User: The target is bacterial hypoxanthine phosphoribosyltransferase.

Target sequence: MVNEESLLNSTEIVGEPPYQFVKYLDRSVIREHVRALAARMANDFRDKNPVFVGVLRGCFVFMADLVREVNIPCEIDFIKISSYGNGMRAGRIEMKKEVGVDLRGRHVILVDDIVDTGNSWDFLRNHLLEKRPASVTMASMFRKPEAIQSNIPVDYVGMDLPNEFVVGYGLDHAGQWRQLPDLYILKNE

Starting minibinder: GKIISMTLYIYRDGNEIIYRLIRGDEELEFSSDFDEDEFDLDEDEILEIDFEFEEDEFIEAAEEIAEEYPEYFDEDAVFIFMFALYYLKGFN

The predicted pose of the binder on its target:
Amino acid sequence: MVNEESLLNSTEIVGEPPYQFVKYLDRSVIREHVRALAARMANDFRDKNPVFVGVLRGCFVFMADLVREVNIPCEIDFIKISSYGNGMRAGRIEMKKEVGVDLRGRHVILVDDIVDTGNSWDFLRNHLLEKRPASVTMASMFRKPEAIQSNIPVDYVGMDLPNEFVVGYGLDHAGQWRQLPDLYILKNE
Amino acid sequence: GKIISMTLYIYRDGNEIIYRLIRGDEELEFSSDFDEDEFDLDEDEILEIDFEFEEDEFIEAAEEIAEEYPEYFDEDAVFIFMFALYYLKGFN
């Protein structure tokens, strides 16, 4: 008998060589991790009216699911940064979008889709602390192995990823695949 | 799939553009900075957009509205709008 889930997941590969991605993790597993994370946050932030601050752009899928599942009184805002250069030699980070909500005395939860080895979290955390909040909490849906090895501080993690290039659930390649509800890994060849 | 109906209001509040998205009893508001060179909305003007979309096509819905009203949506506003659609469609 053919597994009904395998029939429902007929899209096993997306993209074209040399950037093809193979299905890695089903949306139901992602949902379970988000719900577990939300339950912990709801308990920890009960009666604190936190401000969720999403890091544009990849965070929007995760952040929407998270805030809805936490289901406590809260506020939502967004922040955006850029770094000079197209990657490896970037030495400066600039603010492109500030939060509009007054963060003084507030419990702030910074939300991003993935944490790896970048120092943008240190920059963002320090920037938010300058607003004199009651606290700054760091939350990420995904964490890469190099972030674990480097002891990058993260207060809440949805799940750990392998050392692979992953797309889906907000994660993109060249602006594509963010909308996919499942996770996909770059096909090696 | 399920058809979802929402209303989007867009209006100026000082140096900000306010986007107010409503689905039944649920709503979400977000803003962007007003740019007099790019924005052509009078201070007393309120744009009201009623729309419907299939639940799993929320990205396409956001993009279609942004293309129809390009003077009110920069890249960041489109992504925040996608967030708002995805967030509000998740309520029963």

Advisor: All structures and binding outcomes here are computed predictions, not measurements.

User: For the first trial, does F79L/F83R make this a better or a worse binder?

Advisor: A far worse one, by prediction. Both positions lie in the binder's second helix. F79 rests against target R57 and F60, and F83 against target F60, M63, A64, I76 and F78. The variant cannot be placed reliably on the target. Putting a charge into that hydrophobic patch is a likely cause, though the smaller leucine may contribute.

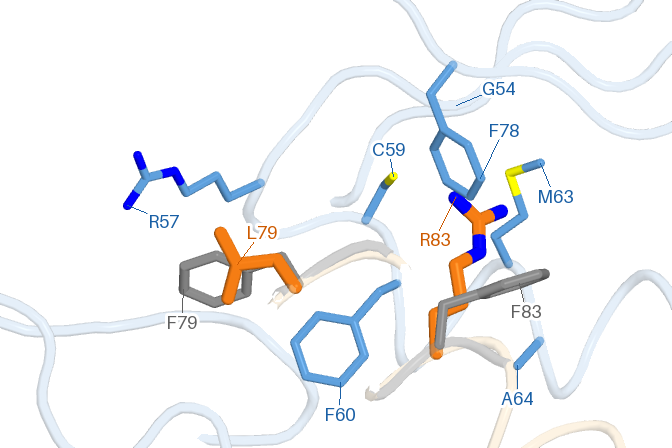
F79L/F83R is overlaid on the earlier pose near target R57, F60, M63 and F78, with old side chains gray, new ones orange and target residues blue. Throughout, dashed lines are the polar contacts of just the one model drawn; the description keeps to bonds found in a majority of the models.

User: Can I order F79A/I80T without worrying about losing binding?

Advisor: No, predicted binding drops sharply. Alanine removes the ring lying against target R57 and F60, while threonine puts a smaller, polar group where neighboring I80 meets target F78. Again no dependable pose emerges. Lost hydrophobic surface may explain it, but neither replacement is tested alone.

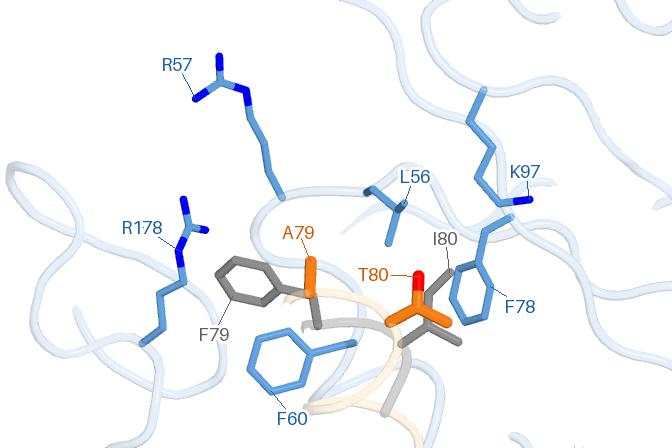
F79A/I80T is shown with target R57, F60 and F78.

User: How does I59V affect binding strength?

Advisor: Predicted strength is essentially unaffected. In the binder's first helix, valine touches target Q179 as isoleucine does, so a slightly shorter branched side chain seems adequate. The starting design remains the running best.

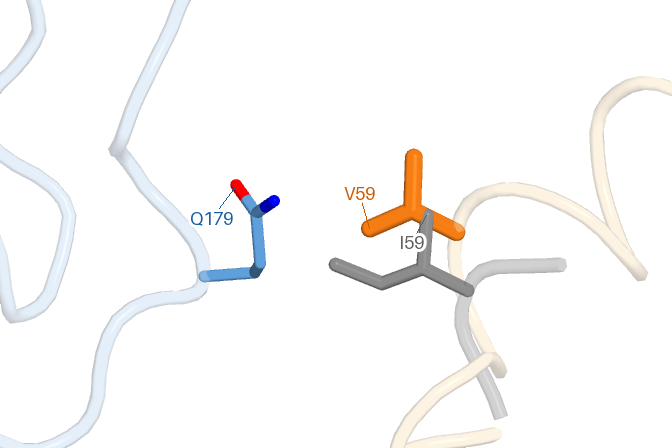
I59V is shown beside target Q179.

User: What is the expected outcome of I80R/F91Y?

Advisor: Probably greatly diminished binding. In the starting design, I80 contacts target F78, and F91, in the binder's final loop, contacts target R68. The variant has no trustworthy pose. Arginine seems poorly suited to a hydrophobic contact near target K97, which is also positive, but the tyrosine cannot be cleared of blame.

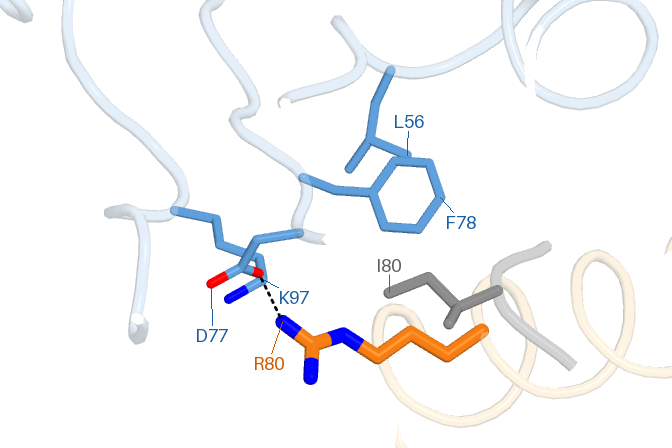
I80R is shown near target L56, F78 and K97.

User: If I introduce D76E, what happens to binding?

Advisor: It stays put in the model. D76, in the binder's second helix, touches target L56 and forms a salt bridge with target K80. The longer glutamate preserves both and also reaches target K97, without a clear benefit. It is not kept.

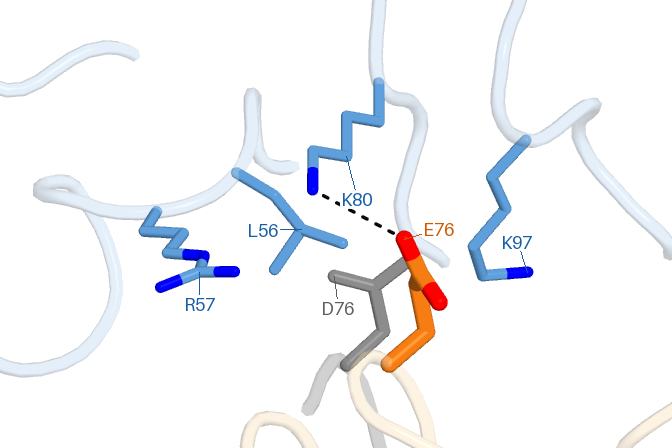
D76E is shown with target L56, K80 and K97.

User: Could you assess whether K2R makes a better or a worse binder?

Advisor: A better binder, as predicted. Neither lysine nor arginine at this loop position near the binder's N-terminus keeps in touch with the target, so the contacts do not explain the gain. The K2R design becomes the running best.

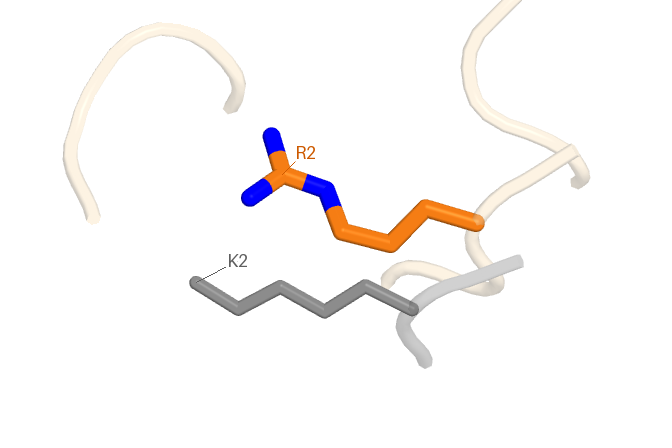
K2R is shown with no target residue close enough to draw.

User: Can I add D76S/F79Y without losing binding?

Advisor: Yes, binding is expected to improve. Serine gives up the contacts with target L56 and K80 and touches target K97. Binder E75 picks up a salt bridge to target K80 while losing its packing against target R57. Tyrosine keeps a ring against target R57 and F60, and its hydroxyl may suit this partly polar surface. The credit cannot be divided, and both replacements join the running best.

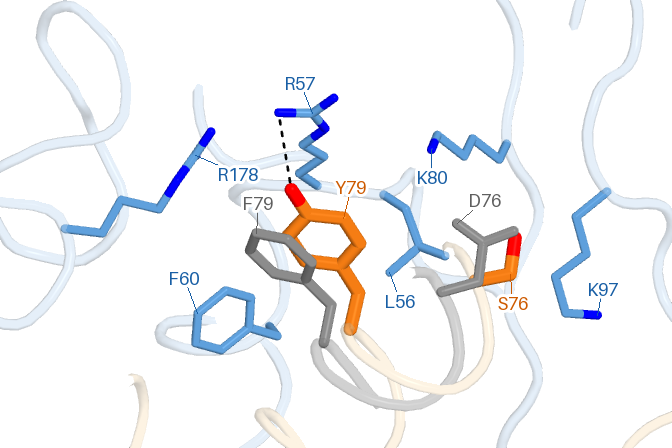
D76S/F79Y is shown among target R57, F60, K80 and K97.

User: What impact does F91W have on binding strength?

Advisor: Predicted strength increases. Phenylalanine in the binder's final loop leans on target R68, whereas tryptophan settles against target R31, V34, D65 and E69 and hydrogen-bonds to E69. Its broad ring and NH donor plausibly suit this mixed surface.

Elsewhere, binder E26 gains a salt bridge with target R68, binder E75 packs against target K80, and binder N92 meets target P181. Binder Y86 loses its backbone hydrogen bond to target R68, and binder S76 slips from target K97. F91W is carried forward.

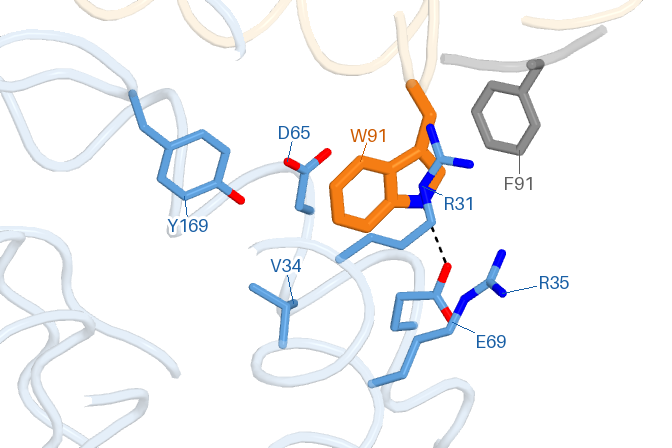
F91W is shown near target R31, V34, D65 and E69, with the old binder overlaid on the new pose.

User: What should I expect from L28Y?

Advisor: Probably unchanged binding. L28, on the binder's third strand, has no lasting target contact. Tyrosine reaches target I76, while binder Y79 gains a hydrogen bond to target R57 and binder S76 touches target K97 again. These additions bring no clear predicted gain, so the running best stands.

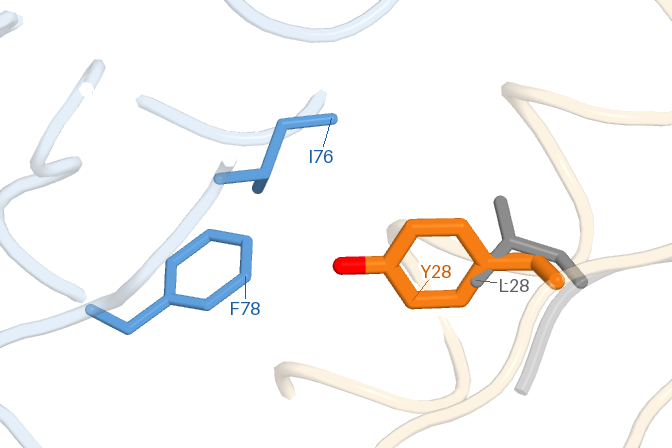
L28Y is shown beside target I76 and F78.

User: Suppose I introduce F58L/E75S. What happens to binding?

Advisor: Modelled binding stays about level. In the binder's first helix, leucine loses the phenylalanine's contacts with target F60 and Q179. In the second, serine trades salt bridges with target R57 and K80 for a hydrogen bond to K80. Binder Y86 shifts from target A64 and D65 toward F60, and binder Y87 reaches target V67. This rearrangement may compensate, but the pair is not kept.

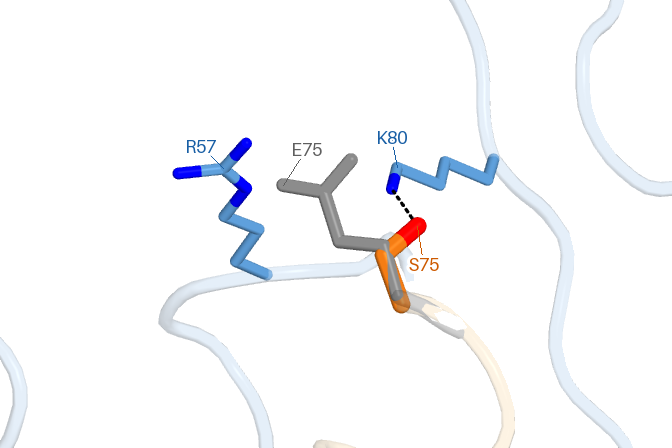
E75S is shown with target R57 and K80.

User: Would S76H/Y87F give a better or a worse binder?

Advisor: A worse one, according to the prediction. Both sit in the binder's second helix. Serine only grazes target L56, K80 and K97, whereas histidine presses against L56 and K97. Phenylalanine keeps the tyrosine's contacts with target A64 and R68, adding V67 and a backbone hydrogen bond to R68. However, binder E75 stops packing against target K80, and binder I80 leaves target K97. Histidine might disturb its neighbors, or the missing hydroxyl might matter; this trial cannot separate them.

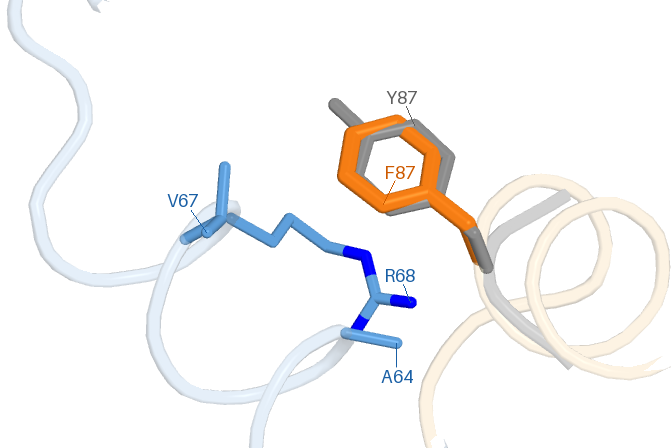
Y87F is shown with target A64, V67 and R68.

User: Is I59S/Y79I safe to order without losing binding?

Advisor: No, binding likely falls steeply in this prediction. In the running best, I59 contacts target F60, R178 and Q179, but serine only brushes Q179. Isoleucine at binder position 79 retains target L56 and R57 but loses F60. Both replacements withdraw from target F60, which suggests that covering this ring matters.

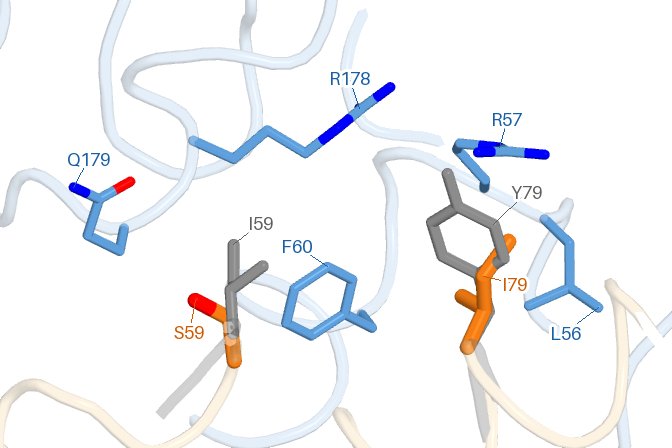
I59S/Y79I is shown around target R57, F60, R178 and Q179.

User: Can you identify the impact of E55D on binding strength?

Advisor: Computed strength is about the same. The replacement shortens a binder loop side chain while preserving its charge, and neither version holds a target contact. Binder S76 regains target K97, but the running best is unchanged.

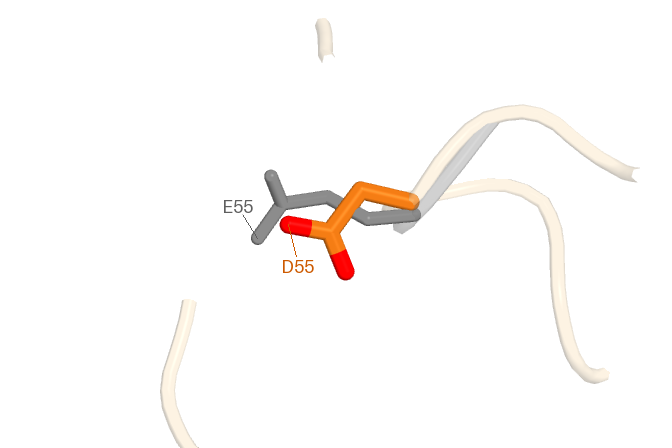
E55D is shown with no target residue near enough to draw.

User: What is the expected binding outcome of I59A/M82Y?

Advisor: Probably much weaker binding. Alanine keeps target Q179 but loses target F60 and R178. In the binder's second helix, tyrosine contacts target F60 as methionine does. Too little bulk at binder position 59 would fit the serine result and the tolerated valine, although crowding by tyrosine is also possible.

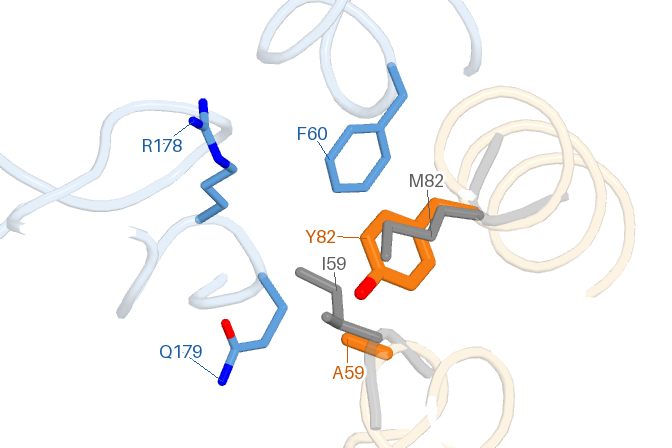
I59A/M82Y is shown near target F60, R178 and Q179.

User: I'm planning to introduce D56E. What happens to binding?

Advisor: It holds steady in the prediction. Either acidic side chain in this binder loop only skims target Q179, so the extra length seems to matter little. It is not kept.

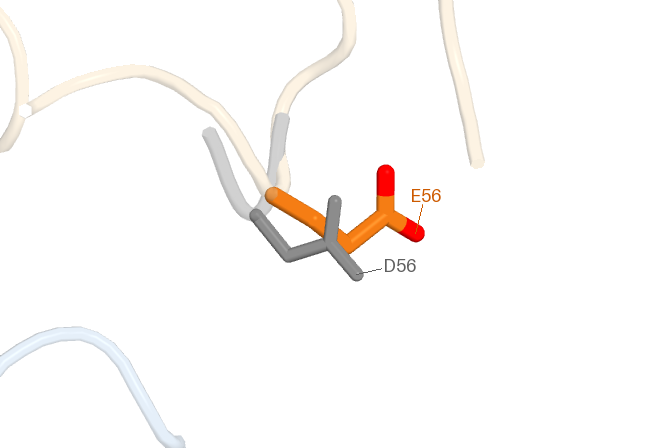
D56E is shown beside target Q179.

User: Which design is best overall, and what does this target want?

Advisor: The best carries K2R/D76S/F79Y/F91W. It is predicted to bind far better than the start, with a confidently modelled interface.

Final sequence: GRIISMTLYIYRDGNEIIYRLIRGDEELEFSSDFDEDEFDLDEDEILEIDFEFEEDEFIEAAEEIAEEYPEYFDESAVYIFMFALYYLKGWN

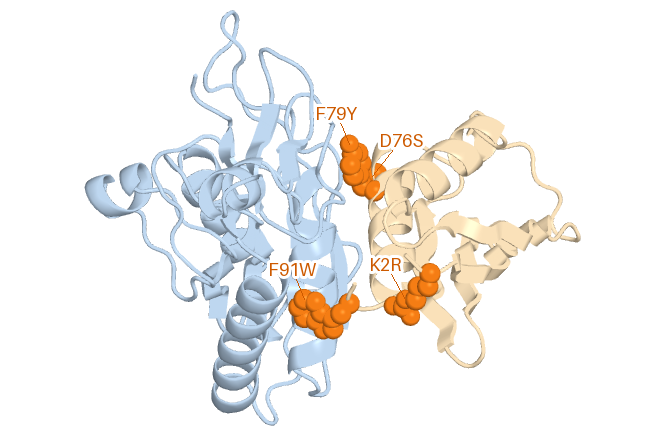
The final complex shows the target in pale blue, the binder in pale orange and the changed side chains as orange spheres.

The predictions favor a hydrophobic core around target F60 and F78. On the binder, that means F83, an aromatic ring at 79, nonpolar I80 and M82, and a branched hydrophobic residue at 59. Binder Y86 and Y87 extend the interface along the target helix bearing A64, D65 and R68. The clearest single-replacement gain at the interface is tryptophan at binder position 91, which packs and hydrogen-bonds to target E69. Arginine at binder position 2 is also favored, for no visible reason.

At the edges, binder E26 and E75 pair with the target's positive side chains, though binder positions 58 and 75 tolerate a joint change and 76 need not be acidic. The predictions argue against charged or polar residues at binder positions 80 and 83, losing the ring at 79, or shrinking 59 to alanine or serine, with the caveat that each of these appears only in paired replacements.